The target was the S1 motif domain of Rrp4 from Methanosarcina mazei, a component of the RNA-degrading exosome complex.

Target sequence: NDVVIGVVIVVTPSNWILDIAAPYDGLLHVSEYPRRVESREMPEILDVGDSVILRVRDVDSSMKIELALR

The site combined a largely aliphatic strand surface with an adjoining loop, flanked by aspartates, that presented a proline and a tyrosine. The binder was a 116-residue nanobody (VHH).

Starting sequence: QLQLVESGGGLVQAGGSMRLSCAASGSISIYRMGWHRQAPGKQRELVAAIGPYSTYYDDSVKGRFTISRDNTKNTVYLQMNSLKVEDTAVYYCARRDFENGKWDYWGQGTQVTVSS

Backbone model:
């Protein structure tokens, strides 16, 4: 469970996409937030340009880096 | 449709240096770009990647290769120093898709040959 610093670069309906020092972008799925979040609320929580400290939860078989807040 | 064109490859003596360029037909400023290589009989492997704020290097090239970008020219570079015979490969530039887990645009490749 490595800790990374990421900068939000794209907000999609289900993920915050983060630039991290890794082979691939990091994905923070909306479900990782501790309460229910509608897609339209996502930029109000984390928006493009925000820096976030995250943990690497999983590198899935599709070569995606899934991130978690805790 | 984005086009990527690599240049700068060729023959170089071991211990030498070479700089590769990847010119994009459109803006790449928000995307992760990667240099990959494929040696004969081997699978294509990621060598270095650059995002808007970060870089990544495969362990085999750390300290020898430097990835950089010039967003005003839509160009990505790979400076390769202290080249070894095992660096011989076709080098490809690629752009990463944000969500599908794939490199969605590729150049045609440029050959790098390191002679002993």
């Amino acid at each position: 469970n490595d800790v990374v610093i990421g900068v939000v670069i794209v907000v999609t309906p289900s993920n915050w996409i983060l630039d991290i020092a890794a082979p691939y972008d990091g994905l923070l799925h909306v479900s990782e937030y501790p309460r229910r979040v509608e897609s339209r609320e996502m930029p109000e929580i984390l928006d493009v340009g925000d820096s976030v400290i995250l943990r690497v939860r999983d590198v899935d078989s599709s070569m995606k880096i899934e991130l978690a807040l805790r | 449709q984005l086009q990527l064109v690599e240049s700068g490859g060729g023959l170089v003596q071991a211990g030498g240096s070479m700089r590769l360029s990847c010119a994009a037909s459109g803006s790449i400023s928000i995307y992760r770009m990667g240099w990959h290589r494929q040696a004969p009989g081997k699978q294509r492997e990621l060598v270095a990647a650059i995002g808007p704020y970060s870089t990544y290097y495969d362990d085999s090239v750390k300290g020898r290769f430097t990835i950089s970008r010039d967003n005003t020219k839509n160009t990505v570079y790979l400076q390769m120093n202290s080249l070894k015979v095992e660096d011989t490969a076709v080098y490809y530039c690629a752009r990463r898709d944000f969500e599908n887990g794939k490199w969605d645009y590729w150049g045609q490749g440029t050959q790098v040959t390191v002679s002993s």

All structures and effects described here were computed, and none was measured by experiment. Residues are numbered sequentially along each chain, without an antibody scheme, and belong to the binder unless identified as the target's.

In the starting model, R32 of CDR1 formed salt bridges with target D19 and D25. CDR2 ran along target V7, I9 and D19 through P23, with framework L46 also against target P23. CDR3 reached target Y24 through R96 and W103, and target I9, V10 and I17 through F98. Each candidate was made from and compared with the best design up to that point, called the parent sequence.

With W103F in place, predicted binding fell sharply. The CDR3 tryptophan had rested against target Y24, and with phenylalanine there the binder could not be placed reliably. The larger ring may have been needed in this background, and it was retained.

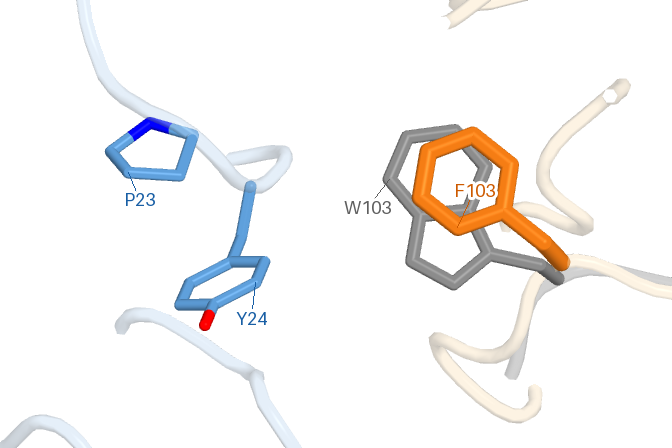
W103F is shown near target P23 and Y24, with the old side chain in gray, the new one in orange and target residues in blue. Dashes in these pictures mark polar contacts in a single prediction; the text follows the consensus of the predictions, so the two can differ.

Following R32I, the binder was expected to hold the target far less tightly. Besides its salt bridges, R32 had hydrogen-bonded to the backbone of target I20 and A22 and leaned on target Y24. Isoleucine offered neither the charge nor the side-chain donors, which probably explained why no dependable complex emerged. The change was dropped.

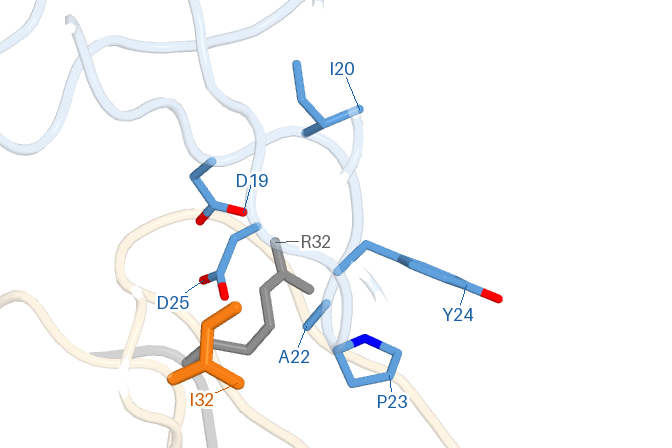
R32I is shown with target D19, I20, A22, Y24 and D25.

With P52I introduced, the computed affinity held steady. This CDR2 proline had lain against target I9 and D19. Isoleucine kept the first contact and met the aspartate through a backbone hydrogen bond, so either nonpolar residue seemed adequate. The parent sequence stayed as it was.

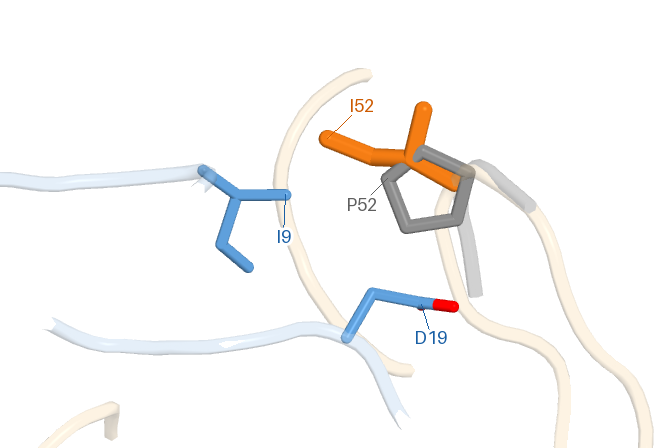
P52I is shown beside target I9 and D19.

The candidate with G51H was a much weaker predicted hit than the parent sequence. The CDR2 glycine had only grazed target D19, and the histidine version gave no trustworthy binding geometry. There may have been no room for a side chain, or the loop may have needed glycine's backbone freedom. Glycine stayed.

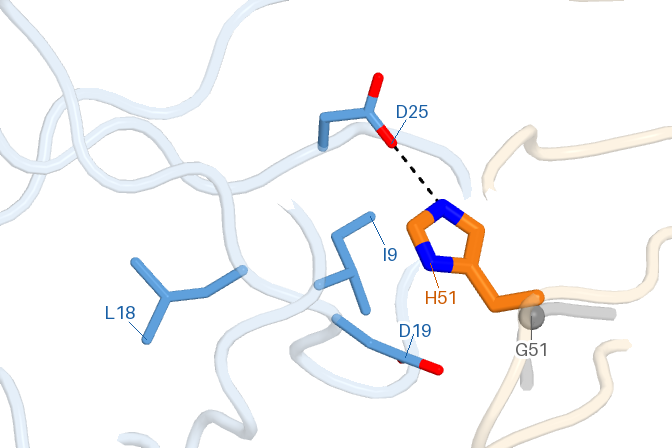
G51H is shown with target I9, L18, D19 and D25.

The sequence containing A49W+F98M+G101S was modelled to bind far more loosely and was set aside. F98 had covered a hydrophobic patch at target I9, V10 and I17, whereas A49 in CDR2 had only brushed target P23, and G101 in CDR3 had skimmed target S62 through K64. Without a reliable structure, the loss could not be traced to any one change.

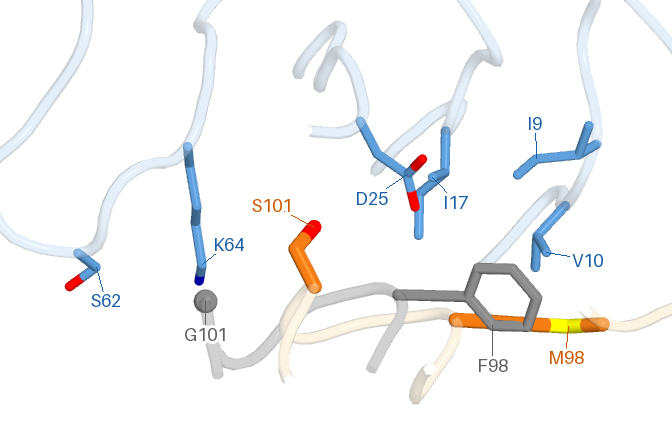
F98M and G101S are shown with target I9, V10, I17, S62 and K64.

With R32Y+S54Y+N100L in place, computed binding dropped steeply, and the parent sequence stood. The changes removed the charge of R32 and the hydroxyl of S54, a CDR2 residue that had hydrogen-bonded to target D19 and the backbone of target I20. N100 in CDR3 had scarcely reached target K64. The new complex was too uncertain to interpret, although the earlier R32I result made loss of the arginine a plausible contributor.

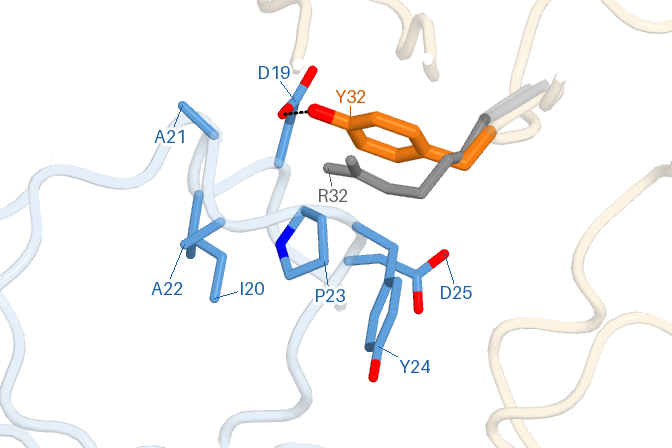
R32Y is shown against target D19 through D25.

Following R96W, the binder was predicted to grip the target more tightly. The arginine had contacted target Y24 and hydrogen-bonded to the backbone of target M63. Tryptophan gave up that bond but lay against target Y24, D25 and M63, suggesting that a broad aromatic face suited this surface better. Nearby, F98 traded target I9 for target D25, and E99 lost its packing against target T12. This candidate became the parent sequence.

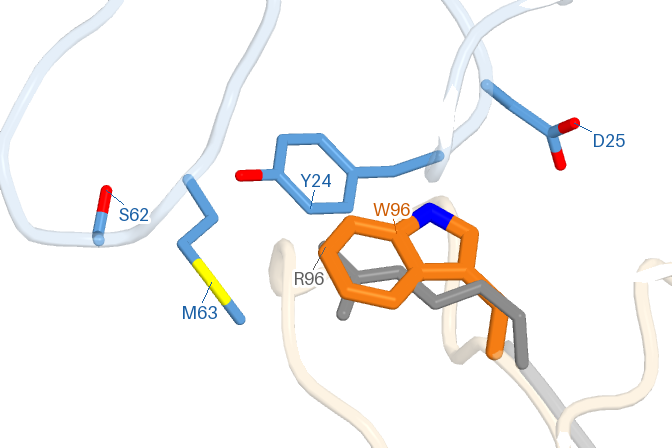
R96W is shown with target Y24, D25, S62 and M63.

With S54H introduced, the modelled affinity rose. Histidine kept the backbone hydrogen bond to target D19 and the contact with target A21. In place of serine's side-chain bond to the aspartate, it settled against target D19 and I20 and hydrogen-bonded to the backbone of target I5. A larger side chain that was still polar apparently made fuller use of this edge of the site, even as F98 let go of target D25. S54H was carried forward with R96W.

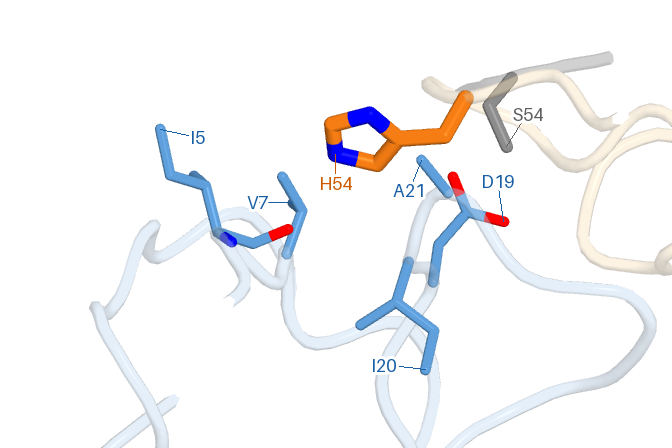
S54H is shown among target I5, V7, D19, I20 and A21.

The candidate with K102R was a predicted hit comparable to the parent sequence. Neither residue made a lasting target contact from this CDR3 position, and the positive charge was preserved. The parent sequence was kept.

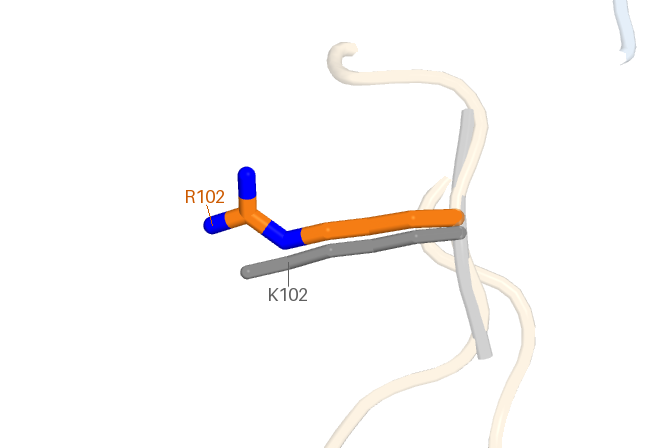
K102R is shown with no target residue close enough to be drawn.

The sequence containing G101M bound with essentially unchanged tightness in the prediction. Glycine had merely skimmed target M63, while methionine extended to target L27 and K64, and W103 regained a contact with target Y24 that had lapsed. The contacts did not explain why the extra packing brought no gain, and the candidate was not adopted.

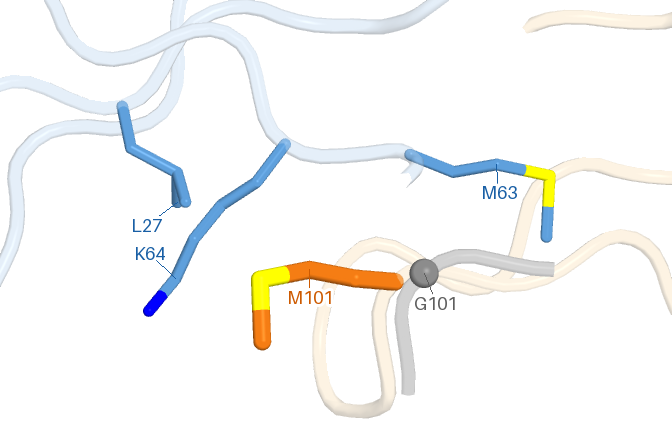
G101M is shown with target L27, M63 and K64.

With W96I in place, predicted binding fell. Isoleucine still met target Y24 but no longer reached target D25 or M63. Added contacts from F98 to target I9 and from W103 to target Y24 did not compensate. Hydrophobicity alone seemed insufficient at position 96, and tryptophan remained.

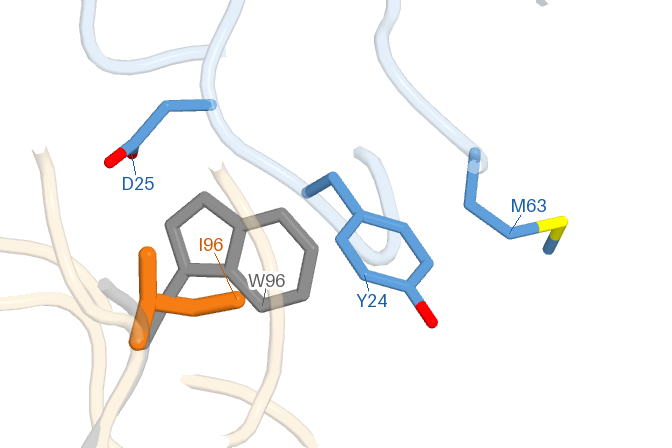
W96I is shown beside target Y24, D25 and M63.

Following W96Y, the binder was expected to hold the target about as tightly as the parent sequence. Tyrosine preserved the packing against target Y24 and D25 and hydrogen-bonded to the backbone of target M63. R32 and F98 also gained packing against target D25, as did W103 against target Y24. Alongside the arginine and isoleucine results, this pointed to a preference for a large aromatic ring. W96 stayed in the parent sequence.

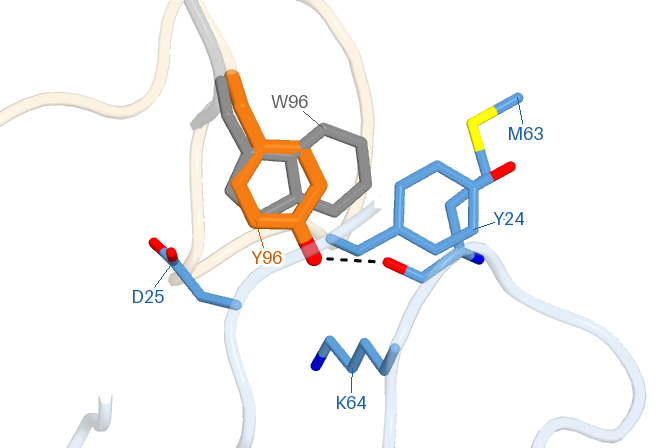
W96Y is shown with target Y24, D25, M63 and K64.

With Y53R+H54G+W96L introduced, the computed affinity fell heavily. In CDR2, R53 kept the tyrosine's contacts with target V7 and D19 but lost target I9, and G54 reduced the histidine's interactions to a faint touch on target D19. L96 no longer reached target M63. The binder also shifted, and despite some new contacts elsewhere, R32 lost its bond to the backbone of target I20 and Y56 left target A22. Any of these losses could have mattered, and the candidate was discarded.

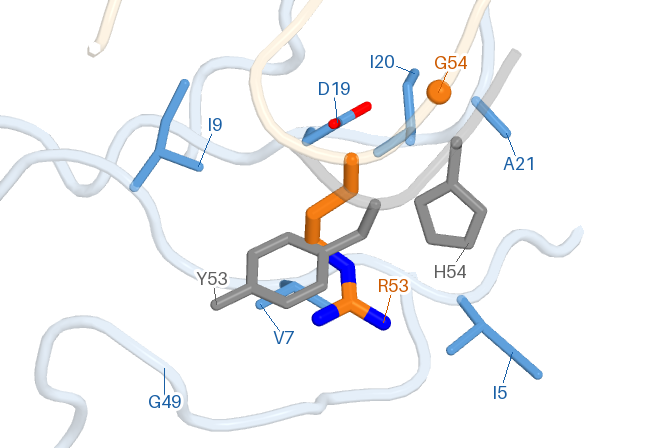
Y53R and H54G are shown with target I5, V7, I9 and D19 through A21.

The candidate with G51A+W96R+W103F was a far weaker predicted hit than the parent sequence and was not kept. A51, like glycine, hardly met target D19, but neighboring P52 lost its contact there. R96 recovered its bond to the backbone of target M63 while giving up the packing against target D25 and M63. F103 reached target Y24, whereas W103 had only brushed target P23. Reversing R96W probably contributed, though the shares of the three changes could not be separated.

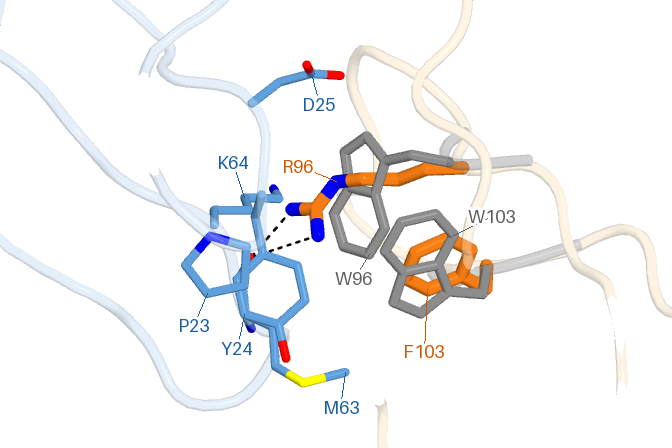
W96R and W103F are shown with target P23, Y24, D25, M63 and K64.

The sequence containing G101M+K102R+W103F was modelled to bind more tightly. Where glycine had made almost no contact, M101 spread across target I17, D25, L27 and K64. F103 lay against target Y24, and R102 stayed free of steady contact. R32 added packing against target P23 and D25, while W96 exchanged its contact with target M63 for a hydrogen bond to target D25. Singly, G101M and K102R had been neutral and W103F had been very damaging in the starting design, so the gain appeared to depend on the combination and its background. All three changes entered the parent sequence.

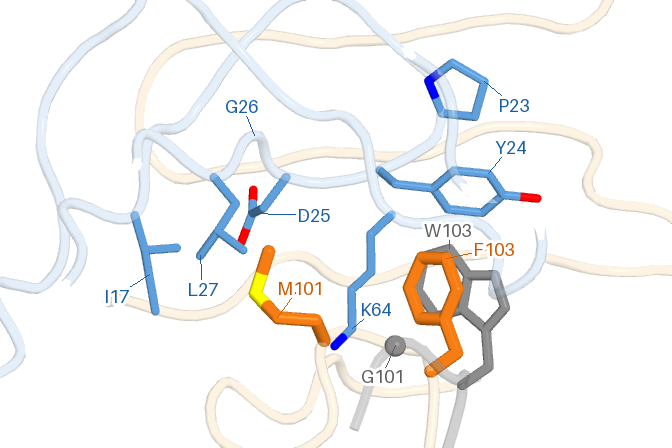
G101M and W103F are shown with target I17, Y24, D25, L27 and K64.

With G51T in place, predicted binding fell sharply. Threonine turned glycine's slight touch on target D19 into packing and a hydrogen bond, and M101 gained target G26. However, R32 lost its bond to the backbone of target I20 and its packing against target D25, and P52 left target I9. The side chain seemed to disturb its neighbors, consistent with the G51H result, and glycine was retained.

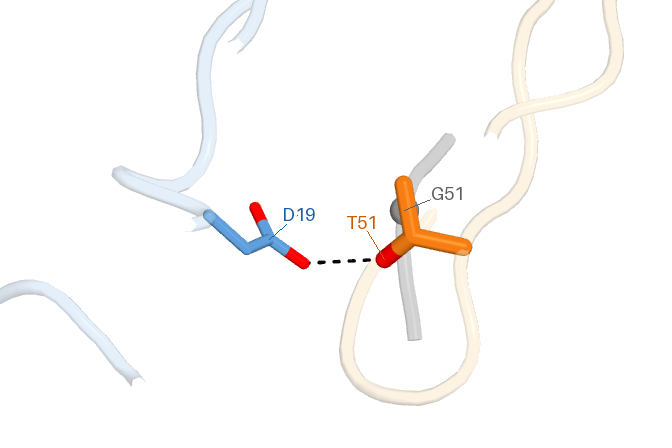
G51T is shown beside target D19.

Following N100S, the binder was expected to bind about as tightly as the parent sequence, which was kept. Asparagine had only grazed target K64 and serine made no persistent contact, suggesting that this position contributed little.

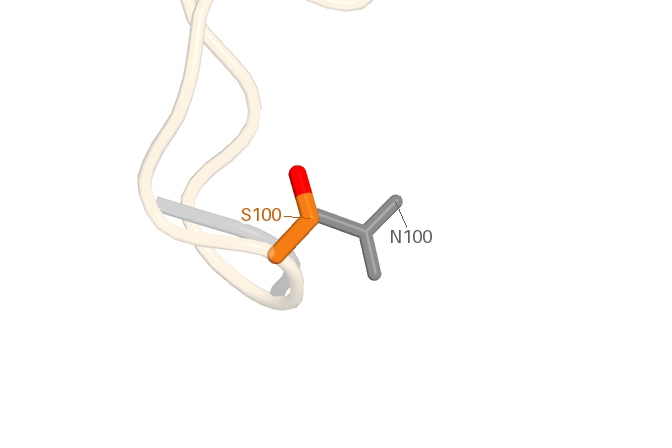
N100S is shown with no target residue near enough to be drawn.

With G51V+Y53F+Y56I introduced, the modelled affinity dropped greatly. Y53 had lain against target V7, I9 and D19, and Y56 against target A22 and P23, but the altered binder could not be positioned with confidence. Replacing G51 was a likely contributor given the earlier results, although neither tyrosine change was tested alone. The candidate was rejected.

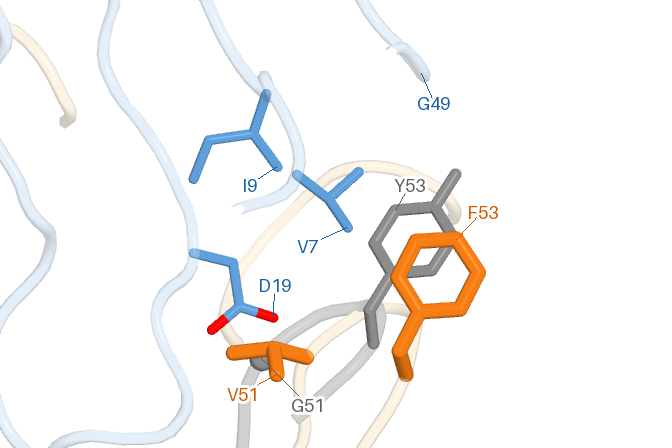
Y53F and G51V are shown with target V7, I9, D19 and G49.

The best design overall carried S54H+R96W+G101M+K102R+W103F. It was predicted to bind far better than the starting design, and its interface was modelled with confidence.

Final sequence: QLQLVESGGGLVQAGGSMRLSCAASGSISIYRMGWHRQAPGKQRELVAAIGPYHTYYDDSVKGRFTISRDNTKNTVYLQMNSLKVEDTAVYYCARWDFENMRFDYWGQGTQVTVSS

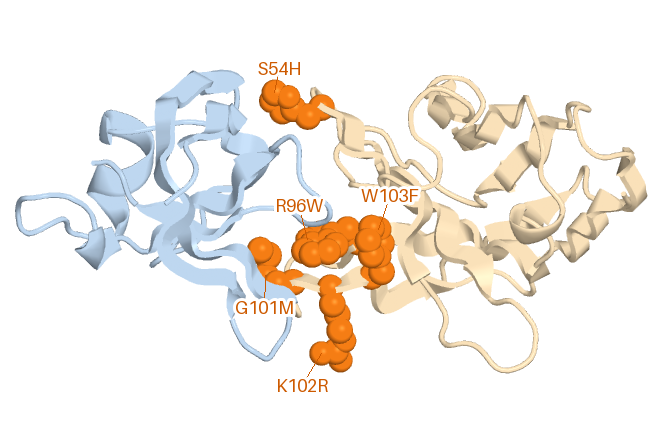
The whole final complex is shown with the target in pale blue, the binder in pale orange and the side chains that differ from the start as orange spheres.

The predictions favored a binder with arginine at position 32, bridging target D19 and D25 and hydrogen-bonding to the loop backbone between them. In CDR2 they favored glycine at 51, accepted proline or isoleucine at 52 against target I9, and preferred histidine to serine at 54 against target D19 through A21. The histidine's bond to target I5 was absent from the final model, so its packing may have mattered more. Y53 and H54 made backbone hydrogen bonds to target D19. L46, Y53, Y56 and F98 covered nonpolar parts of the site, though none was varied alone.

In CDR3, the predictions favored tryptophan or tyrosine at 96 against target Y24 and D25. Methionine at 101, reaching target I17 and L27, and phenylalanine at 103, beside target Y24, were favored only as a set that included R102. Positions 100 and 102 tolerated the conservative changes tried. The predictions argued against replacing R32, putting a smaller aliphatic residue at 96, making W103F alone in the starting background, or adding a side chain at 51, even one that made a hydrogen bond of its own.